The target is a DUF2442 domain-containing protein from Bacteroidales.

Target sequence: MLKVTDVEYMGDYSLLCQFSDGKKKYVNLEPLLKYPMFAELKDKSLFTQFGLDGTIFWANGADIAPEFLYDKGTDYPPIAASLACSQGDCPPVSMQGRPQCF

Starting antibody Fv, numbered sequentially along its heavy (H:) and light (L:) chains, with target residues left unprefixed: VH: QVQLKESGPGILQPSQTLSLTCSFSGFSPYLLIMLVSWIRQPSGKGLEWLAHISPTDRKRYNPSLKSRLKISKDTSNNQVFLKITSVDTADTATYYCVQQLVDYWGQGTSVTVSS VL: DIVLTQSPGSLAVSLGQRATISCRASESVSSSTVSLLHWYQQKPGQPPKLLIYRASDRFSGIPDRFSGSGSRTDFTLTINPVEADDVATYYCQQSKNYPRTFGAGTKLEIK

Predicted starting complex, target first:
């Protein structure tokens, strides 16, 4: 069963979610704010007061099934960068020492 | 299209258990983020929120009905259930299930508790 | 429980005129930047329909003649201009605290 095992607030309405399969996904929840139930979380003092118990949840009764976060999230780091580095095709290291997959 | 339909016994007697079913159909992505609520309305009166259930089975109840309420769901069949134990005539009302993502209400099911 | 007091209980308004419906909460239904107060319309024989959420945001498909305002404890629904299709009972509802509660309703009629 897919679970959210860790969550880090990334600013605005974005979260970095870690899942029970070991993957991390960057999830922007701002598109949900158009729905009345999630629109209450437009107040960032409410949005940042999420809990974690197998998934993220809020005091207003909203929660999100882990599968939704997994399907809508983007891989972290990006898969294209990861594949290039694993095959030895990493671009030159930037002045900051991080690989830059383009 | 999302549709919600309530079903229930119509008429029951005091002390019995009221069992209600909300059946819904529609596109599945909303099932993972939507909250389902039960709300009732006695004839000619206002609305009373009873309970809600989240996509991950988190539940809240109106404390005015104390422990008489039980909400549950069957995700594989797109159903949400409400049980009210030990009913009396004050439980006579139209009962609505409400999808709380885009605020879609079923047509309601009439329940009469007669002695 | 947060008690929502609506006024008036009923009103009659001529077509094309303005209707104003008040909802007062027994305690604040606002957080720092949002008000958790919503407005519903219920026509005879139908379930309620969401008009306004977060005090002033129109729900999808709701015409501009419906507007909401207010904060904390005092809220207003305005219908301007009133049309024949607006004959209904209007309810305010708060989602700040559990249990969720509704006002007793305001019945709008055309005179």
């Amino acid at each position: 069963m897919l679970k959210v095992t860790d969550v880090e607030y990334m600013g605005d309405y974005s979260l970095l979610c870690q899942f029970s399969d070991g993957k991390k996904k960057y999830v922007n929840l701002e598109p949900l704010l158009k729905y009345p139930m999630f629109a209450e979380l437009k107040d960032k003092s409410l949005f940042t007061q999420f809990g974690l118990d197998g998934t993220i949840f809020w005091a207003n009764g909203a929660d999100i099934a882990p599968e939704f976060l997994y399907d809508k999230g983007t891989d972290y780091p990006p898969i294209a960068a990861s594949l290039a580095c694993s095959q030895g095709d990493c671009p030159p290291v930037s002045m900051q020492g991080r690989p830059q997959c383009f | 299209q999302v549709q919600l339909k309530e079903s229930g016994p119509g008429i029951l007697q005091p002390s019995q258990t009221l069992s209600l079913t909300c059946s819904f159909s529609g596109f599945s992505p909303y099932l993972l983020i939507m909250l389902v609520s039960w709300i009732r309305q006695p004839s000619g009166k206002g609305l009373e929120w009873l309970a809600h259930i989240s996509p991950t089975d988190r539940k809240r109840y109106n404390p005015s009905l104390k422990s008489r309420l039980k909400i549950s769901k069957d995700t594989s069949n797109n159903q949400v259930f409400l049980k009210i134990t030990s009913v009396d005539t004050a439980d006579t009302a139209t009962y609505y299930c409400v999808q709380q993502l885009v605020d879609y209400w079923g047509q309601g099911t009439s329940v009469t508790v007669s002695s | 429980d947060i008690v929502l007091t609506q006024s008036p209980g009923s009103l009659a308004v001529s077509l094309g005129q303005r209707a104003t419906i008040s909802c007062r909460a027994s305690e604040s239904v606002s957080s720092s930047t949002v008000s958790l107060l919503h407005w519903y319309q219920q026509k005879p024989g139908q379930p309620p329909k969401l008009l306004i959420y977060r005090a002033s945001d129109r729900f999808s498909g709701i015409p501009d003649r419906f507007s909401g305002s207010g904060s904390r404890t005092d809220f207003t629904l305005t219908i301007n201009p009133v049309e024949a299709d607006d004959v209904a009972t209007y309810y305010c509802q708060q989602s700040k605290n559990y249990p969720r509660t509704f006002g007793a309703g305001t019945k709008l009629e055309i005179k």

All structures and binding effects described here come from computation rather than from measurement.

What happens when L:p.Thr33Asp puts an acidic side chain into CDR-L1?

Predicted affinity stays about the same, so the starting sequence remains the working design. L:Thr33 uses its backbone to hydrogen-bond with the target's Asp43, whereas the aspartate makes no lasting contact. L:Ser31 and the backbone of L:Ser32 also lose hydrogen bonds to Asp43, and H:Arg58 no longer packs against Asp63. Repulsion between the aspartates could loosen the loop, but the contacts do not explain why these losses cost so little.

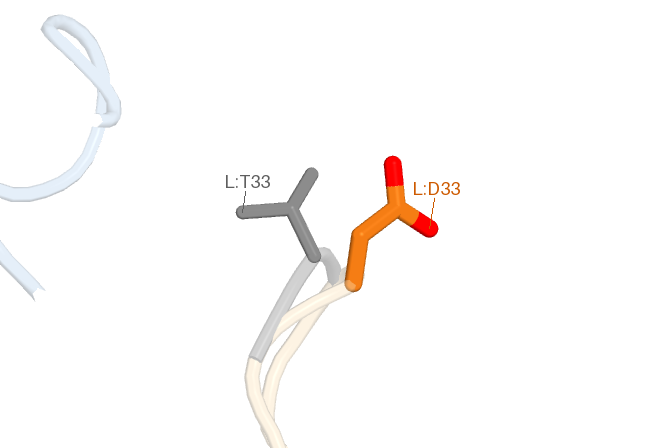
In this view of L:p.Thr33Asp, with the old binder laid onto the new pose, the old side chain is gray and the new one orange; target residues, blue in the close-ups, are too distant to be drawn. The close-ups each come from a single predicted structure, whose polar contacts are dashed; a bond that most other predictions lack is treated as absent in the text.

How does L:p.Tyr98Ile, in CDR-L3, affect the complex?

It is predicted to destabilize the complex and is not kept. L:Tyr98 rests against Asn60 and hydrogen-bonds to the backbone of Asn60 and Gly61, in a target loop. Isoleucine keeps no steady hold there. Its shorter, branched side chain probably cannot cover the loop as a flat ring does.

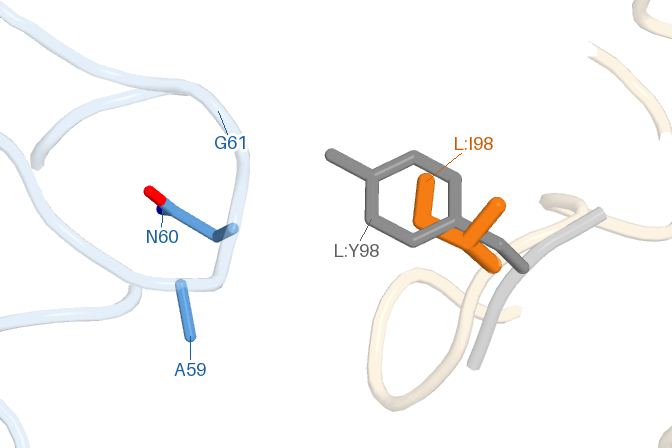
L:p.Tyr98Ile is shown with the target's Ala59, Asn60 and Gly61.

In CDR-H3, what is the effect of H:p.Leu101Tyr?

The result is a large predicted loss, and leucine stays. H:Leu101 sits against Tyr35 and Phe38, an aromatic patch well suited to a nonpolar partner. With tyrosine, the variant cannot be placed on the target with confidence, so its contacts are unknown. A likely reason is that the longer, rigid side chain needs more room than the patch offers.

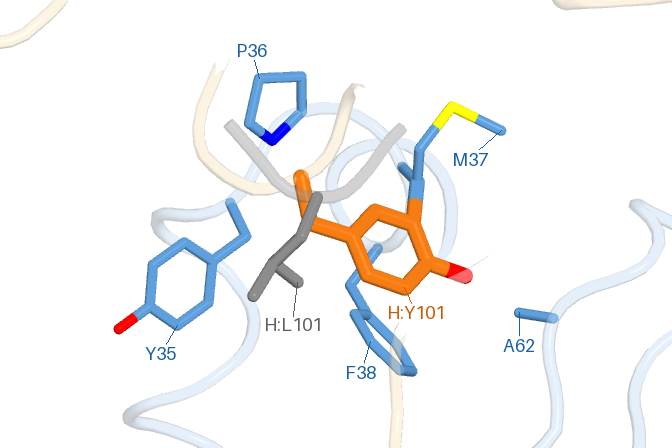
H:p.Leu101Tyr appears alongside the target's Tyr35, Pro36, Met37, Phe38 and Ala62.

What does L:p.Tyr98His do to computed binding?

It leaves it essentially level, and the working design is unchanged. Histidine gives up the tyrosine's hydrogen bonds to the backbone of Asn60 and Gly61 but still lies against Asn60. Set beside the isoleucine variant, this suggests that a flat ring on the loop matters more than those bonds.

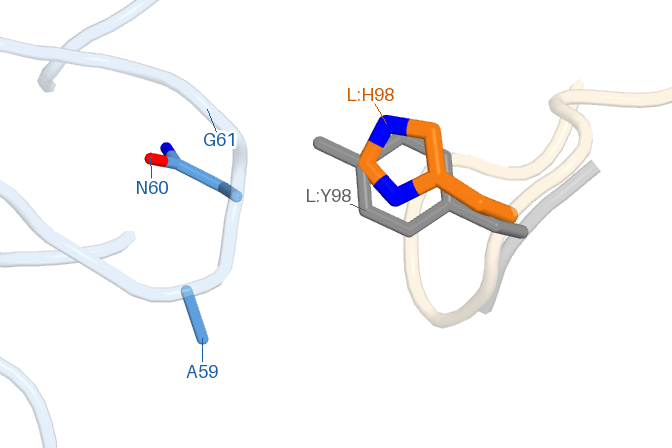
The close-up shows L:p.Tyr98His and target residues Ala59, Asn60 and Gly61.

How does the design fare with H:p.Leu35Val in CDR-H1?

Computed binding goes up, and this variant becomes the working design. Both leucine and valine pack against Met37, in a target helix, so the contacts alone do not account for the gain. Valine is still nonpolar but is shorter by a carbon, and it may meet the methionine with less crowding.

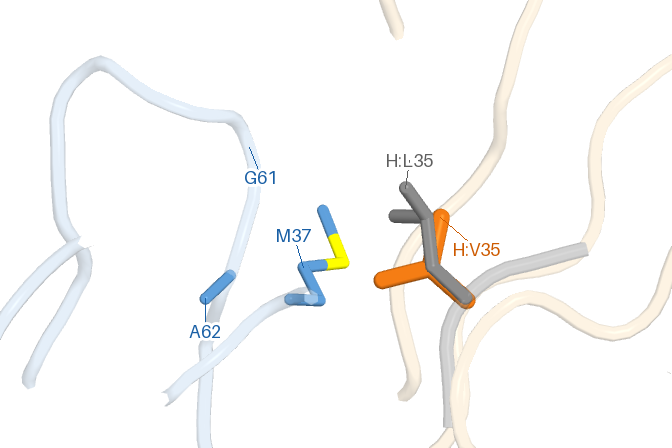
H:p.Leu35Val is drawn with Met37, Gly61 and Ala62 of the target.

What follows from H:p.Leu32Ile, also in CDR-H1?

This substitution is expected to reduce affinity sharply and is set aside. H:Leu32 forms a backbone-to-backbone hydrogen bond with Ala65, while its side chain touches Ala65, Glu67 and Phe68. The isoleucine variant has no reliable modelled pose. The two residues are isomers, but isoleucine branches at the beta carbon, right beside the main chain, where it may disturb the geometry that the hydrogen bond requires.

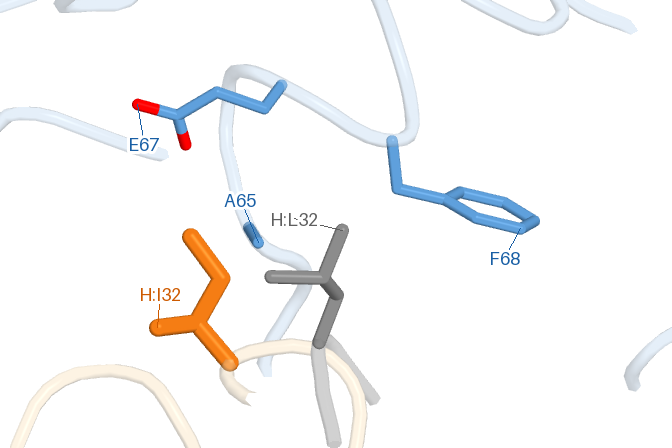
The target's Ala65, Glu67 and Phe68 are shown around H:p.Leu32Ile.

What is the outcome of H:p.Pro55Lys in CDR-H2?

Predicted affinity is far lower, so proline is retained. In the working design, H:Pro55 lies against Asp63. A lysine might seem a natural partner for that acid, yet no trustworthy pose emerges. Proline restricts the backbone, and replacing it may unsettle the loop that presents H:Ser54 and H:Thr56 to Asp63. The lysine's length could also be hard to accommodate.

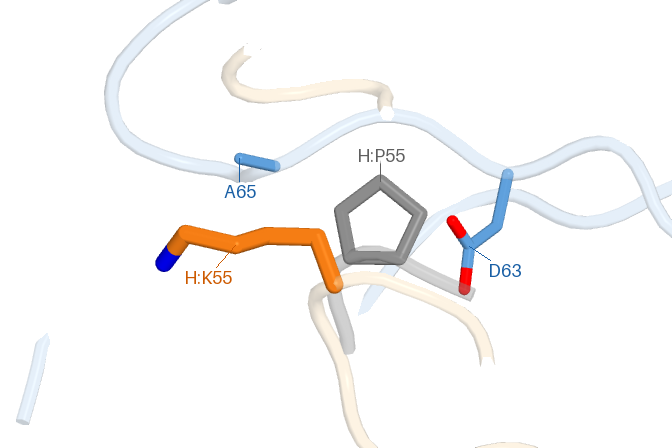
H:p.Pro55Lys is pictured with the target's Asp63 and Ala65.

How does the complex respond to H:p.Val35Glu?

The substitution is predicted to destabilize it severely, and the working design keeps its valine. H:Val35 makes a nonpolar contact with Met37, while the glutamate variant cannot be positioned reliably. Burying a carboxylate beside methionine would strip away its water without supplying a countercharge, a plausible cause of the loss.

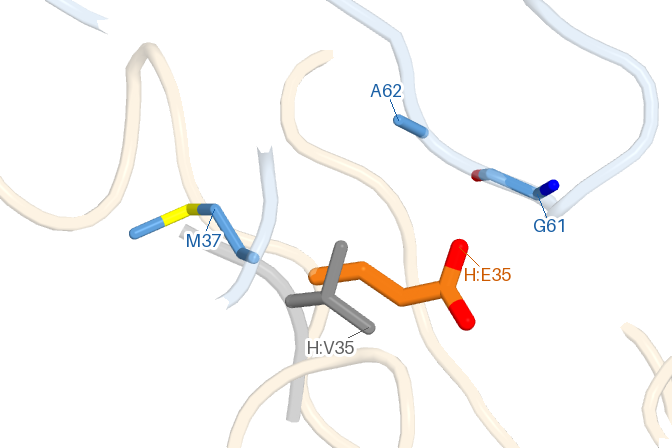
This view shows H:p.Val35Glu with target residues Met37, Gly61 and Ala62.

What comes of L:p.Tyr98Arg?

Computed binding goes down steeply, and the substitution is dropped. In the current working design, L:Tyr98 hydrogen-bonds to the backbone of Ala59, Asn60 and Gly61. Arginine is a capable hydrogen-bond donor, but this variant yields no dependable pose. A long, flexible, charged side chain seems a poor replacement for a ring against this uncharged stretch of loop.

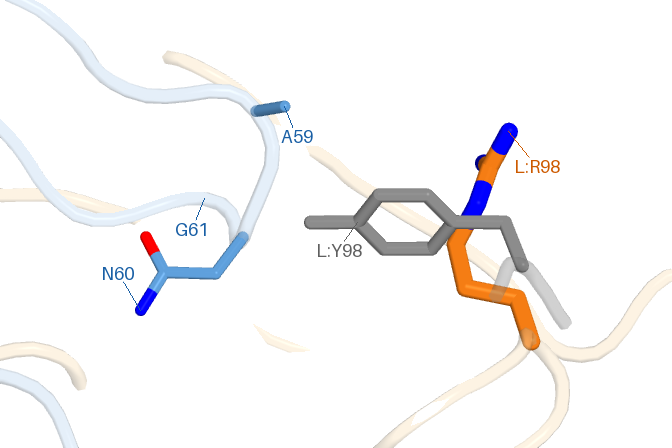
L:p.Tyr98Arg is shown beside Ala59, Asn60 and Gly61 of the target.

What does L:p.Leu36Ala, in CDR-L1, mean for the design?

It brings a predicted loss and is not carried forward. L:Leu36 packs against Glu40, whose side chain has a nonpolar stem despite its charged tip. Alanine hardly reaches it. L:Val34 picks up contact with Glu40, but in the heavy chain H:Pro55 loses its packing against Asp63 and H:Thr56 loses its backbone hydrogen bond to that residue. The leucine's bulk may therefore help seat the whole Fv.

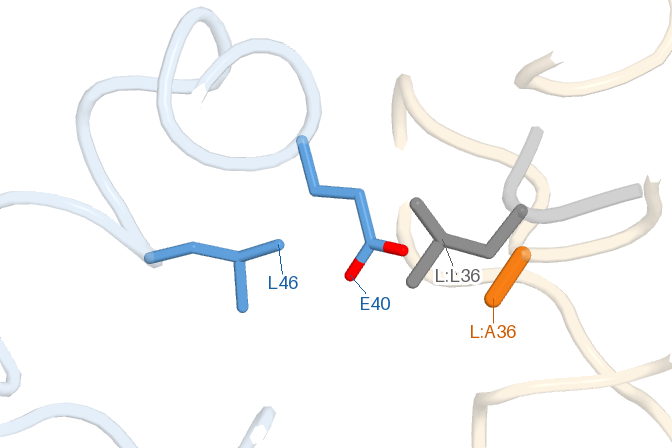
The target's Glu40 and Leu46 are drawn with L:p.Leu36Ala.

How does L:p.Tyr98Phe compare with the working design?

It is expected to enhance affinity and joins H:Val35 in the new working design. Removing the hydroxyl gives up the hydrogen bonds to the backbone of Ala59, Asn60 and Gly61, and the phenyl ring packs against Asn60 instead. Those bonds may not have repaid the cost of taking the hydroxyl out of water. A flat ring is what tyrosine, histidine and phenylalanine share and what isoleucine and arginine lack, so shape appears to be the main requirement.

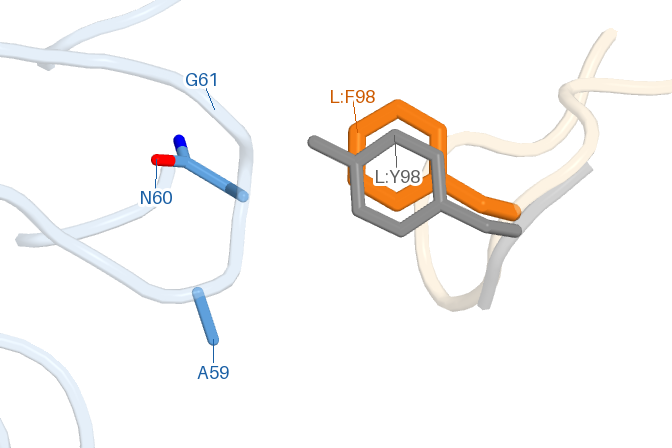
L:p.Tyr98Phe appears with target residues Ala59, Asn60 and Gly61.

Elsewhere in CDR-L3, what is the effect of L:p.Ser95Phe?

Predicted affinity is much lower, and serine stays. L:Ser95 hydrogen-bonds to Glu40, which phenylalanine only grazes. Other contacts disappear too: H:Tyr30 with Tyr35, L:Ser31 with Leu46, and the backbone hydrogen bond from L:Ser32 to Asp43. The ring cannot replace the hydroxyl as a partner for the carboxylate, and the scattered losses suggest that its bulk also shifts the binder.

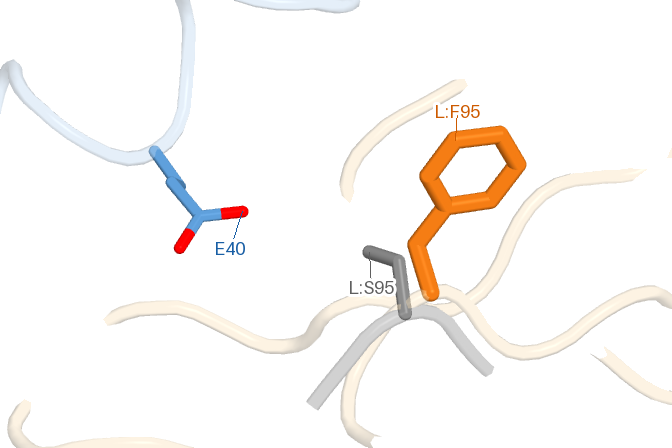
The close-up shows L:p.Ser95Phe and the target's Glu40.

What does H:p.Leu32Ile do now that the working design carries L:Phe98?

Once again there is a large predicted loss, and the variant is discarded. Leucine still has its backbone hydrogen bond to Ala65 and its packing against Ala65, Glu67 and Phe68, while isoleucine again leaves the pose uncertain. The repeat points to a local problem in CDR-H1, independent of the change in the light chain.

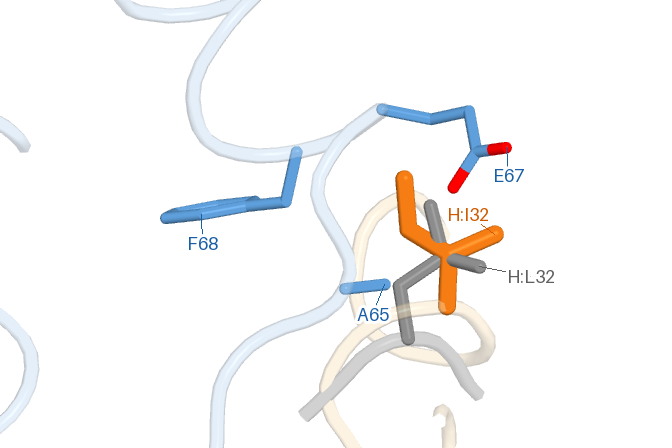
H:p.Leu32Ile is drawn with Ala65, Glu67 and Phe68 of the target.

And what happens with H:p.Leu32Tyr at the same position?

Computed binding hardly moves, so leucine remains in the working design. Tyrosine preserves both the backbone hydrogen bond to Ala65 and the packing against Ala65, Glu67 and Phe68. Since a larger residue fits, overall size is unlikely to be the trouble with isoleucine. Tyrosine, like leucine, is unbranched at the beta carbon.

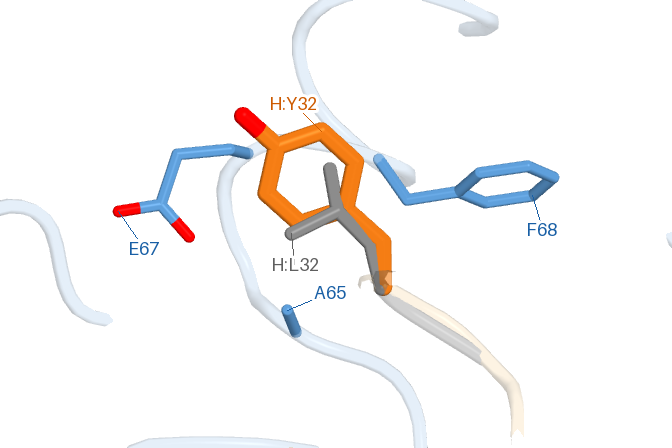
H:p.Leu32Tyr is shown with the target's Ala65, Glu67 and Phe68.

How does L:p.Arg100Ser, in CDR-L3, change the prediction?

It is predicted to destabilize the complex greatly and is not adopted. L:Arg100 hydrogen-bonds to the backbone of Asn60, whereas serine makes no persistent contact with the target. L:Phe98 also loses its packing against Asn60. The arginine's reach probably lets it both grip this loop and hold it within range of the neighboring ring.

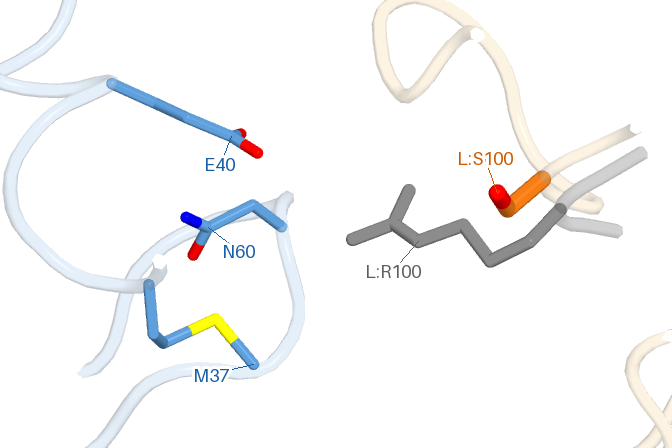
Target residues Met37, Glu40 and Asn60 accompany L:p.Arg100Ser in this view.

What is the result of L:p.Phe59His in CDR-L2?

The substitution is expected to reduce affinity, so phenylalanine is kept. L:Phe59 packs against Pro36, which also touches the framework residues L:Leu50 and L:Tyr53. Histidine makes only marginal contact with it. Aromatic faces pair well with proline, and the smaller, more polar imidazole probably covers it less effectively.

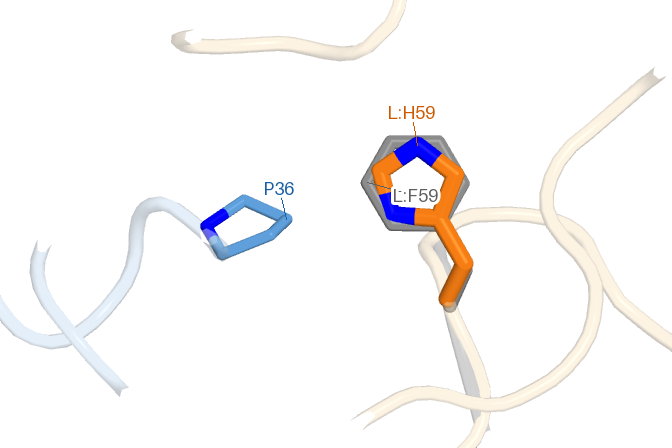
L:p.Phe59His is pictured with the target's Pro36.

Back in CDR-H3, how does H:p.Leu101Val fare?

It gives a predicted gain and enters the working design alongside H:Val35 and L:Phe98. Valine keeps the leucine's contacts with Tyr35 and Phe38, and adds both packing and a backbone-to-backbone hydrogen bond with Met37. Nearby, H:Ile33 now touches Tyr35 and H:Gln100 touches Met37, although H:Thr56 loses its packing against Ala65. The shorter side chain seems to let the loop settle closer to the target, which also fits the large predicted loss with bulky tyrosine.

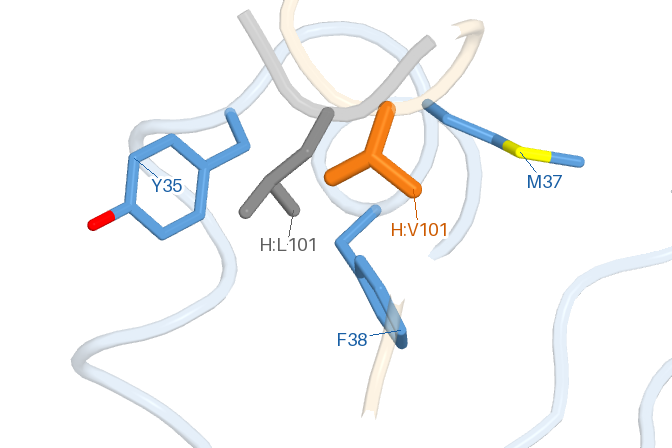
H:p.Leu101Val is shown with Tyr35, Met37 and Phe38 of the target.

What happens when H:p.Leu32Gly removes that side chain altogether?

Predicted affinity is about the same, and the working design stands. Glycine loses the packing against Ala65, Glu67 and Phe68 but retains the backbone hydrogen bond to Ala65. With glycine, leucine and tyrosine all comparable, this position appears to contribute mainly through its main chain. That agrees with the idea that isoleucine's beta branch interferes with the backbone pairing.

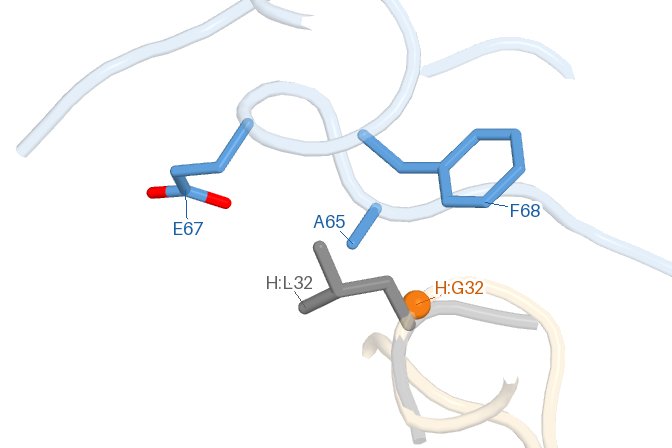
The close-up shows H:p.Leu32Gly with target residues Ala65, Glu67 and Phe68.

The best design overall combines H:p.Leu35Val, H:p.Leu101Val and L:p.Tyr98Phe. Its predicted affinity is far higher than that of the starting Fv, and its interface is modelled with confidence.

Final sequence: VH: QVQLKESGPGILQPSQTLSLTCSFSGFSPYLLIMVVSWIRQPSGKGLEWLAHISPTDRKRYNPSLKSRLKISKDTSNNQVFLKITSVDTADTATYYCVQQVVDYWGQGTSVTVSS VL: DIVLTQSPGSLAVSLGQRATISCRASESVSSSTVSLLHWYQQKPGQPPKLLIYRASDRFSGIPDRFSGSGSRTDFTLTINPVEADDVATYYCQQSKNFPRTFGAGTKLEIK

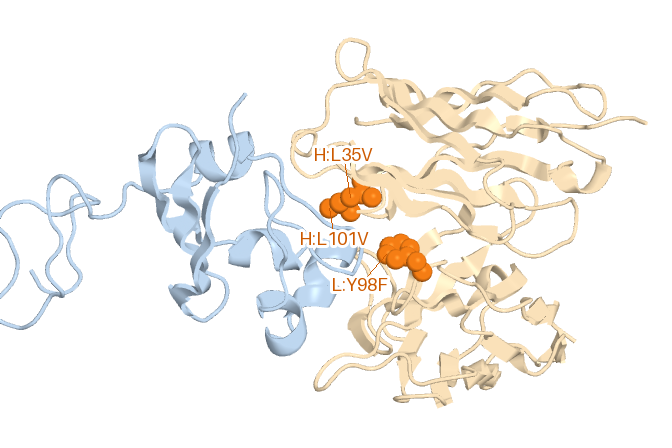
The whole final complex is shown with the target in pale blue, the binder in pale orange and the side chains that differ from the start as orange spheres.

For this target, the predictions favor a close nonpolar fit around Tyr35, Pro36, Met37 and Phe38. Compact valines suit H:35 and H:101, supported by H:Ile33, while phenylalanine at L:59 covers Pro36. At the Asn60 and Gly61 loop, they favor a flat ring at L:98, preferably phenylalanine, together with arginine at L:100 to reach the backbone. Glu40 is best served, among the residues tried, by a small hydrogen-bond donor at L:95 and leucine's bulk at L:36.

Asp63 is met by H:Ser54 and H:Thr56 on either side of a proline worth keeping at H:55, and H:Arg58 forms a salt bridge with Asp53. The hydroxyl-bearing residues L:31 to L:33 hydrogen-bond with Asp43, though losing some of those bonds makes little predicted difference. At H:32, backbone pairing with Ala65 seems to count for more than side-chain size.

The predictions argue against charged replacements at H:35, H:55 and L:98, bulky rings at H:101 and L:95, and isoleucine at H:32 or L:98. They also disfavor shortening L:Leu36 or L:Arg100, or exchanging L:Phe59 for a smaller, polar ring.